Interviewer: The target is a bacterial Clp ATPase C-terminal domain-containing protein: MDDTVLFKPLTLADIKKIVELQLALLRARLADRHITLDLTDAAKEHIAREGYDPVYGARPLKRFLQRAVETPLSRQLISGEVTDHSRVTVEFKKGELLFETKAAKK

The starting binder is a nanobody: QVQLQESGGGLVQPGGSLRLSCAASGFTSGYSRSSWVRQAPGEGREWVSSIGHLSGFPYYADSVKGRFTIARDNVKNTLYLLMDSLKSDDTAVYYCARKYYSDDDGPTRYWGQGTQVTVSS

The two are predicted to dock like this:
């Protein structure tokens, strides 16, 4: 219940830094499978804009990253579209996040 | 049951204006992104504009920037496309699409039936 105790206005630059922190956590979880996750600057900017609320700050950001990046990536792992030793690039084109995957050749 | 229904298409002269609407029903709480996509006769689909339901930040294809405005009304669950300075090249069937992000499944995209826009003198 304490997430509403203090609220400070955050700039877009502040939100982008929080995005980088959340991505580092995700990359750490993927490192066990030797999966590299890259995001373009456009994708990170879009995530920052979607995760920012002038009233609630960056609180929605974690939920947004789960829904827009983590869940889709997990589905690709389950389907076999993303395998161990893959490089996944997240881009923002035509108003949406797009995932490109390059698997290690064997 | 999820449904998207477009309306507001029609015949207009070059330089004219139209407002398209897309009524949505059957969506539960969650994050969505909405888009307008058009398809001219004999051509592939062309993305026109998108808007997210959290931020409301709009994105436009270069071909429509400055002429088209996307808007949403989250209370009525309705998406709009305000089209000004219409050209013959804008003639197409316009579809609304909604990408719904659930916690458990990957994102799911829904399409409307389309509404015809014809720009002709």
């Amino acid at each position: 219940m304490d997430d509403t105790v203090l609220f400070k206005p955050l700039t877009l630059a502040d939100i982008k830094k929080i995005v980088e922190l959340q991505l580092a956590l995700l990359r750490a979880r993927l490192a066990d499978r030797h999966i590299t996750l890259d995001l373009t600057d456009a994708a990170k900017e879009h995530i920052a804009r979607e995760g920012y609320d002038p009233v609630y700050g960056a609180r929605p950001l974690k939920r947004f990253l789960q829904r827009a990046v983590e869940t889709p990536l997990s589905r690709q792992l389950i389907s076999g579209e993303v395998t161990d030793h893959s490089r996944v690039t997240v881009e923002f084109k035509k108003g949406e996040l797009l995932f490109e995957t390059k698997a290690a050749k064997k | 049951q999820v449904q998207l229904q477009e309306s507001g298409g029609g015949l207009v002269q070059p330089g004219g204006s139209l407002r398209l609407s897309c009524a949505a029903s059957g969506f539960t709480s969650g994050y969505s992104r909405s888009s307008w996509v058009r398809q001219a006769p004999g051509e592939g689909r062309e993305w026109v504009s998108s808007i997210g339901h959290l931020s409301g930040f709009p994105y436009y294809a270069d071909s429509v920037k400055g002429r088209f405005t996307i808007a949403r009304d989250n209370v009525k669950n309705t998406l709009y496309l305000l089209m000004d300075s219409l050209k013959s090249d804008d003639t197409a069937v316009y579809y609304c699409a909604r990408k719904y992000y659930s916690d458990d499944d990957g994102p799911t995209r829904y399409w409307g039936q389309g509404t015809q826009v014809t720009v002709s003198s």

Where do they meet?

Designer: The nanobody's CDR loops cover a largely helical surface. There the target offers basic Arg49, Arg63, Arg67 and Arg75, acidic Glu50, Asp53 and Glu96, and nonpolar Pro60, Phe64, Pro72 and Phe92. All structures and binding outcomes here are computed, not measured. Numbering runs sequentially along each chain, without an antibody scheme. Each mutant is built on the best design so far, called the reference, and compared with it.

Interviewer: What does Tyr31Phe do in CDR1?

Designer: Predicted binding is about the same, so the reference stays. The hydrogen bond to target Glu50 goes, while the ring extends its packing from Phe64 to Pro60 and Arg63. The two effects may cancel.

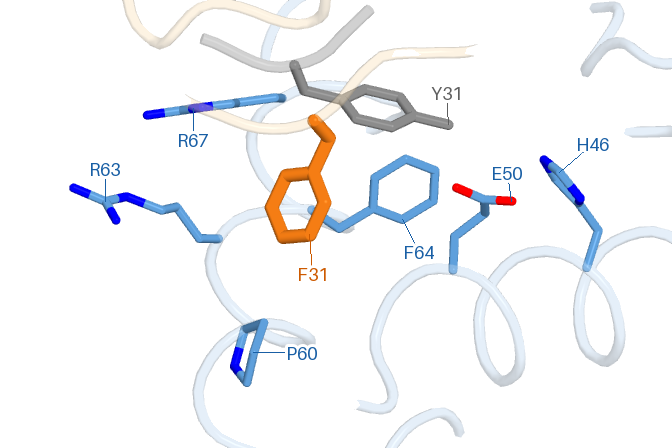
Tyr31Phe near target Glu50, Pro60, Arg63 and Phe64, with the old side chain gray, the new one orange and target residues blue. Each close-up shows one of several predicted models, with close polar atoms joined by dashes; a bond that most other predictions lack is treated as absent in the text.

Interviewer: And Leu54Arg/Phe57Tyr in CDR2?

Designer: This mutant is expected to be a stronger binder and becomes the reference. Leu54 only grazes target Glu50, whereas arginine forms a salt bridge with target Asp53. Either ring at 57 rests on target Arg49. The new charge pair is a plausible cause, though neither mutation is isolated.

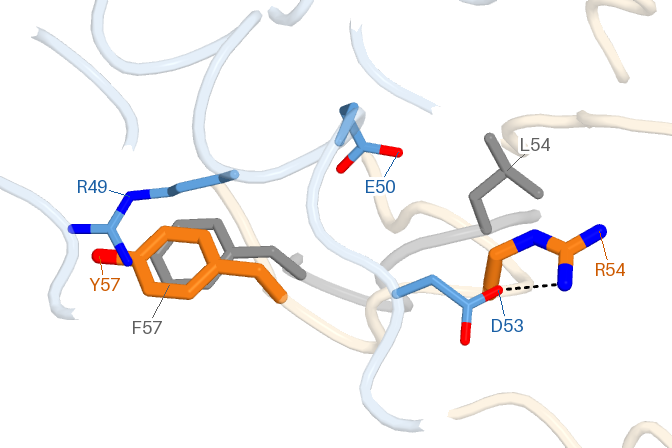
Leu54Arg/Phe57Tyr with target Arg49, Glu50 and Asp53.

Interviewer: What about Arg33Lys/Tyr57Trp, across CDR1 and CDR2?

Designer: A weaker binder is expected, so both are dropped. Lysine keeps the hydrogen bond to the target's Gly95 backbone and adds one to His46, but loses arginine's packing and its salt bridge to Glu50. Tryptophan still lies against target Arg49. Either mutation could be responsible.

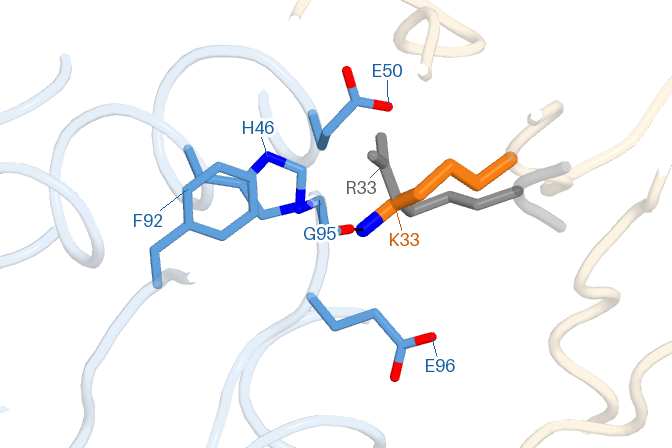
Arg33Lys with target His46, Glu50 and Gly95.

Interviewer: Tyr59Phe/Lys99Leu, in CDR2 and CDR3?

Designer: It is expected to bind more weakly, and the reference stands. Position 59 stays against target Phe92, but leucine cannot reproduce lysine's salt bridge with target Glu96. Losing that pairing may contribute.

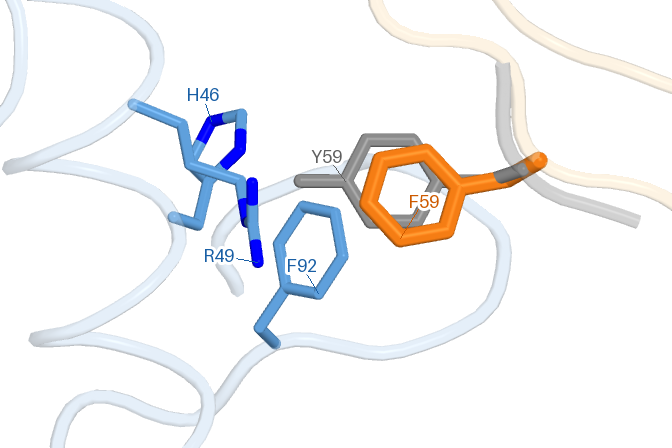
Tyr59Phe with target His46, Arg49 and Phe92.

Interviewer: How does Arg54Phe/Gly106Leu fare, in the same two loops?

Designer: The prediction is a weaker binder, which is set aside. Leucine adds packing against target Pro72 and Arg75, but phenylalanine gives up the salt bridge to target Asp53, and binder Asp105 loses a backbone hydrogen bond to target Arg75. The polar losses may outweigh the gain.

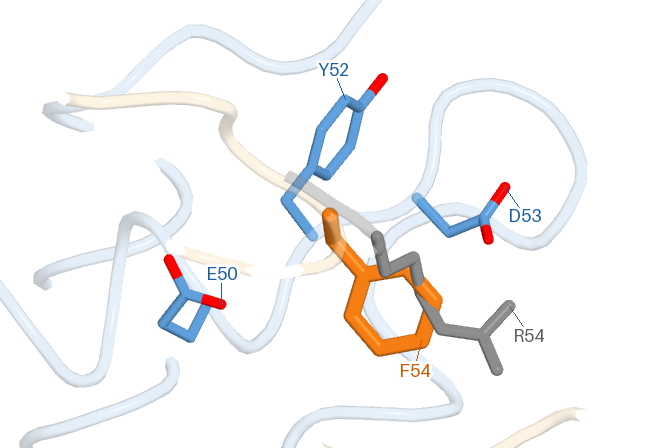
Arg54Phe with target Glu50, Tyr52 and Asp53.

Interviewer: And Tyr59Asp alone?

Designer: Expected binding is essentially unchanged, and tyrosine stays. Aspartate hardly reaches target Phe92, where the ring sits in the reference, suggesting that this packing is dispensable here.

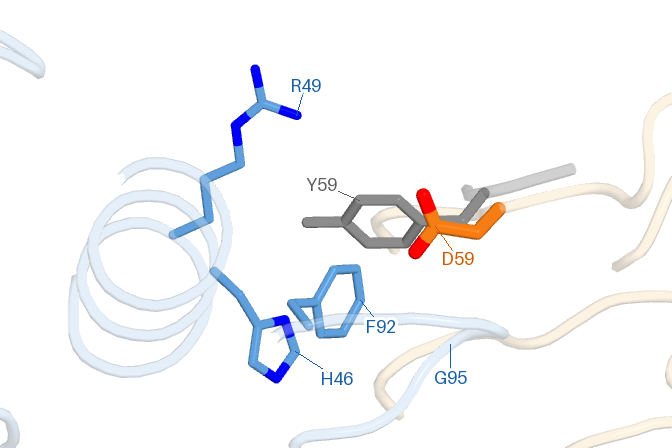
Tyr59Asp with target Phe92 and Gly95.

Interviewer: What happens with Arg33Tyr?

Designer: It is expected to be a comparable binder and is not adopted. Tyrosine leans on target Gly95, giving up arginine's hydrogen bond there and its contacts with target His46 and Glu50. So the Glu50 salt bridge seems unnecessary, and its loss alone is a poor explanation for the Arg33Lys/Tyr57Trp result.

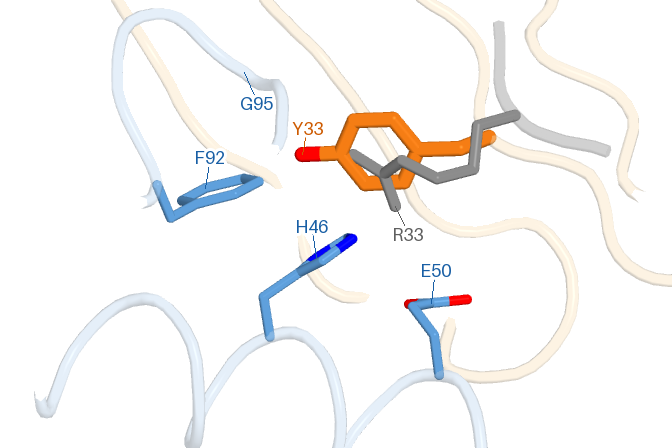
Arg33Tyr with target His46, Glu50 and Gly95.

Interviewer: Tyr101Arg, in CDR3?

Designer: That is expected to be a weaker binder, so tyrosine remains. Its ring covers target Phe64, Arg67 and Ala68. Arginine keeps only the Arg67 contact and brings two positive charges together. Lost packing and repulsion probably both matter.

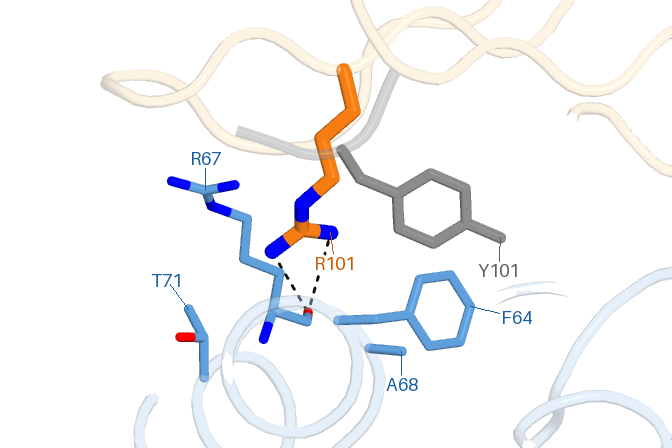
Tyr101Arg with target Phe64, Arg67 and Ala68.

Interviewer: What about Ser50Thr/Tyr59Gln/Gly106Arg, across CDR2 and CDR3?

Designer: A far weaker binder is expected, and nothing carries forward. In the reference, Ser50 skims target Lys94 and Gly95, Tyr59 meets target Phe92, and Gly106 lies near target Arg67 and Arg75. Arginine at 106 might be repelled, but the mutant cannot be placed reliably, so there are no new contacts to explain the result.

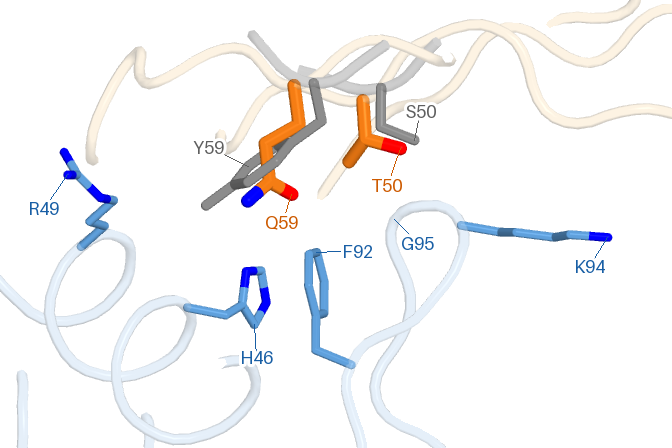
Ser50Thr/Tyr59Gln with target Phe92, Lys94 and Gly95.

Interviewer: And Arg54Asn/Asp103Glu?

Designer: Predicted binding holds level, leaving the reference in place. Asparagine trades the salt bridge with target Asp53 for hydrogen bonds to the target backbone at Glu50 and Tyr52. In CDR3, glutamate pairs with target Arg67 but no longer Arg63. Position 54 may accept more than one kind of polar contact.

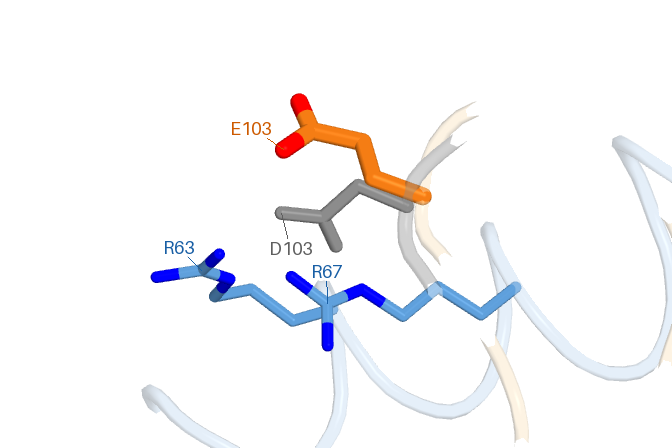
Asp103Glu with target Arg63 and Arg67.

Interviewer: What does Ser102Tyr do in CDR3?

Designer: It gives what is expected to be a stronger binder, the new reference. Serine just brushes target Arg67, while tyrosine spreads over target Thr71, Pro72 and Arg75. Covering more of this helix probably helps, although other contacts rearrange too: binder Tyr101 gains a hydrogen bond to target His46, and binder Arg33 and Asp103 lose their salt bridges to target Glu50 and Arg67, respectively.

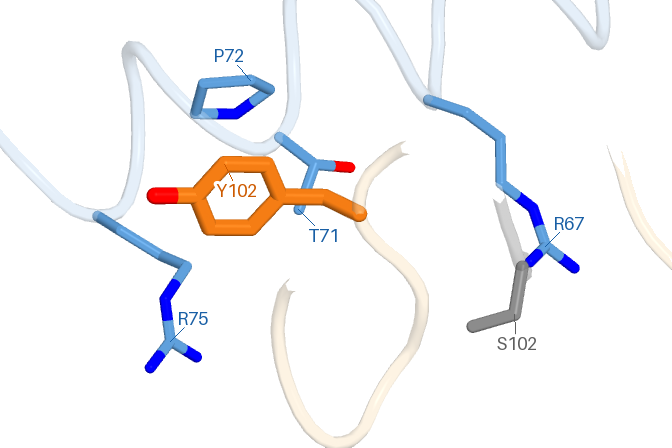
Ser102Tyr with target Thr71, Pro72 and Arg75, the old binder laid onto the new pose.

Interviewer: Arg33Thr/Gly106Leu?

Designer: This pair is expected to make a stronger binder, and both mutations are kept. Arg33, by now paired with target Glu96, gives way to a threonine that scarcely reaches the target. Gly106 grazes target Arg75, and leucine finds no lasting partner. The contacts do not explain the gain.

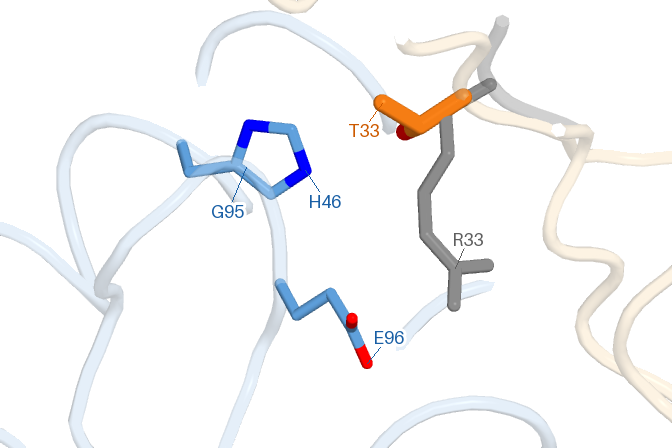
Arg33Thr with target His46, Gly95 and Glu96.

Interviewer: How about Tyr31Val/Ser55Tyr/Arg109Asn, one in each CDR?

Designer: The mutant is expected to be a much weaker binder and is discarded. Valine loses the ring's contacts with target Pro60, Phe64 and Arg67. Tyr55 lacks serine's side-chain hydrogen bond to target Glu50, and Asn109 cannot form the salt bridge to target Glu96. Any of these losses could contribute.

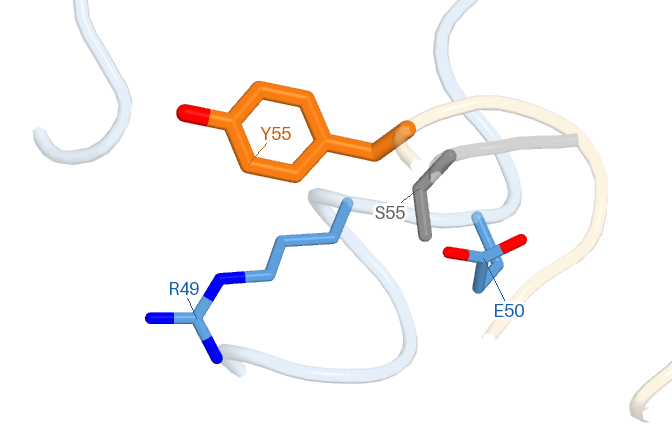
Ser55Tyr with target Arg49 and Glu50.

Interviewer: And Lys99Pro/Asp103Trp/Asp104Gln, all in CDR3?

Designer: Binding is predicted to be far weaker, so the reference holds. The pose shifts, with position 103 leaving its salt bridge to target Arg67 for a patch that includes target Pro72, Leu73 and Val88. Position 104 loses its backbone hydrogen bond to target Arg75, while proline settles against target Glu96. The added packing apparently fails to compensate.

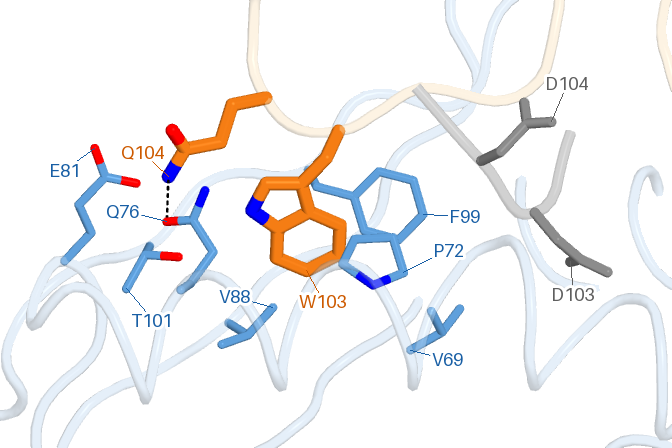
Asp103Trp/Asp104Gln with target Pro72, Gln76, Val88 and Phe99, the old binder laid onto the new pose.

Interviewer: What about Tyr31Met/Asp103Tyr?

Designer: An equivalent binder is expected, and neither mutation is kept. Methionine preserves packing with target Phe64 and Arg67, without the hydrogen bond to the Pro60 backbone. Tyr103 lies against target Arg67 without a salt bridge. Packing may be enough at these positions.

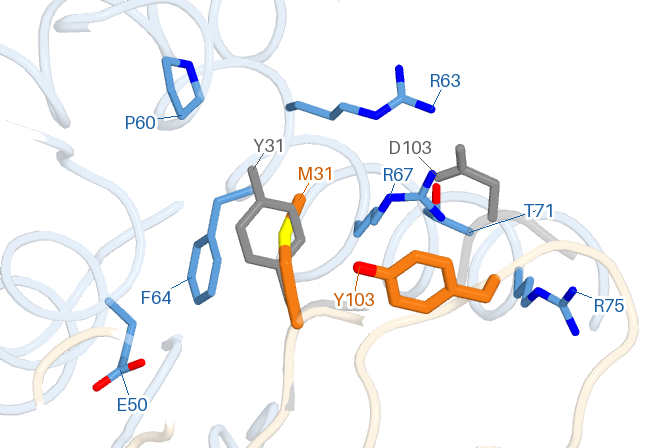
Tyr31Met/Asp103Tyr with target Pro60, Phe64 and Arg67.

Interviewer: Gly30Asp/Tyr31Phe/Arg109Lys?

Designer: This is expected to be a stronger binder and takes over as the reference. In CDR1, where glycine has no stable contact, aspartate forms salt bridges with target Arg63 and Arg67. Phe31 nestles against target Pro60, Arg63, Phe64 and Arg67, and Lys109 maintains the pairing with target Glu96. Asp30 is a tempting explanation, since Tyr31Phe alone makes little difference in the starting design, but its effect is not isolated.

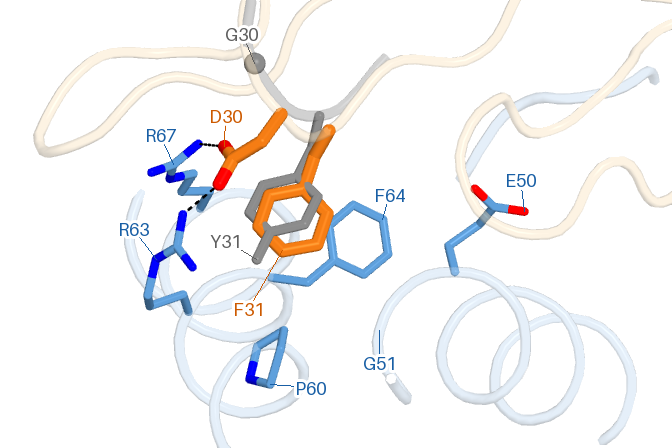
Gly30Asp/Tyr31Phe with target Pro60, Arg63, Phe64 and Arg67.

Interviewer: And Asp103Glu by itself?

Designer: Predicted binding hardly moves, so aspartate stays. The longer side chain loses the salt bridge to target Arg67, again suggesting that position 103 can do without it.

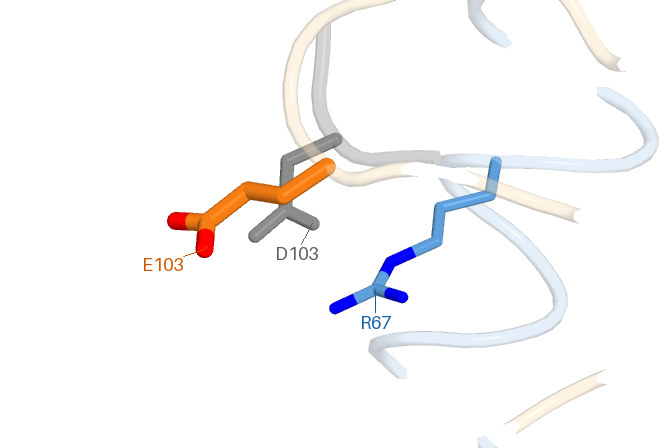
Asp103Glu with target Arg67.

Interviewer: What does Ser55Gly/Tyr59Trp do in CDR2?

Designer: It is expected to be a far weaker binder and is dropped. Glycine loses serine's packing against target Arg49 and hydrogen bond to Glu50. Tryptophan still meets target Phe92 but lacks the hydrogen bonds Tyr59 now makes to target His46 and Arg49. Binder Arg54 also lets go of target Glu50, so this stretch of the loop may loosen.

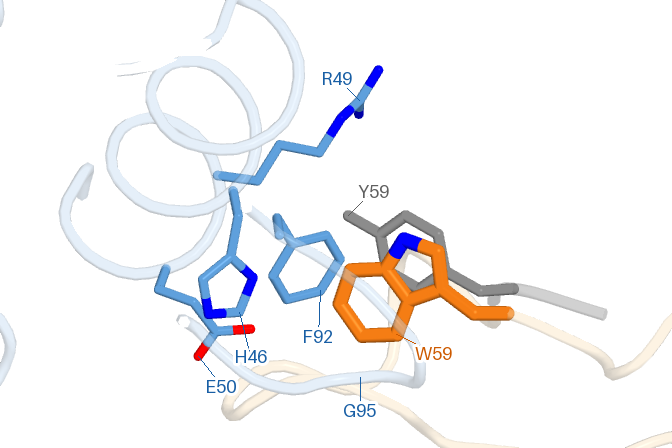
Tyr59Trp with target His46, Arg49 and Phe92.

Interviewer: Which design is best overall?

Designer: The one carrying Gly30Asp/Tyr31Phe/Arg33Thr/Leu54Arg/Phe57Tyr/Ser102Tyr/Gly106Leu/Arg109Lys. It is expected to be a far stronger binder than the start, with a confidently modelled interface. Its sequence is: QVQLQESGGGLVQPGGSLRLSCAASGFTSDFSTSSWVRQAPGEGREWVSSIGHRSGYPYYADSVKGRFTIARDNVKNTLYLLMDSLKSDDTAVYYCARKYYYDDDLPTKYWGQGTQVTVSS

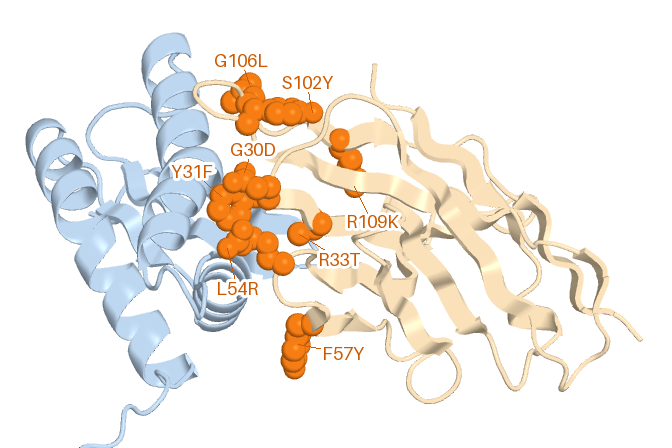
The final complex, with the target pale blue, the binder pale orange and side chains that differ from the start as orange spheres.

Interviewer: So what does this target want from a binder?

Designer: In CDR1, the predictions favor an acid at 30 facing target Arg63 and Arg67, and a sizeable hydrophobic side chain at 31 against target Phe64. Position 33 needs no positive charge.

In CDR2, they favor a polar residue at 54 near target Glu50 and Asp53, a small hydrogen-bonding serine at 55, and tyrosine at 57 against target Arg49. Tyr59 contacts target His46, Arg49 and Phe92, though aspartate is tolerated there in an earlier reference.

In CDR3, they favor aromatic Tyr101 over target Phe64, Arg67 and Ala68, with positive charges at 99 and 109 beside target Glu96. Tyrosine at 102 helps when introduced, although in the final model it is binder Leu106 and Pro107 that cover target Pro72.

They disfavor arginine at 101, next to target Arg67. With less certainty, because the mutations come in groups, they also argue against arginine at 106, replacing Ser55, removing the charges that face target Glu96, and rebuilding CDR3 with proline and tryptophan.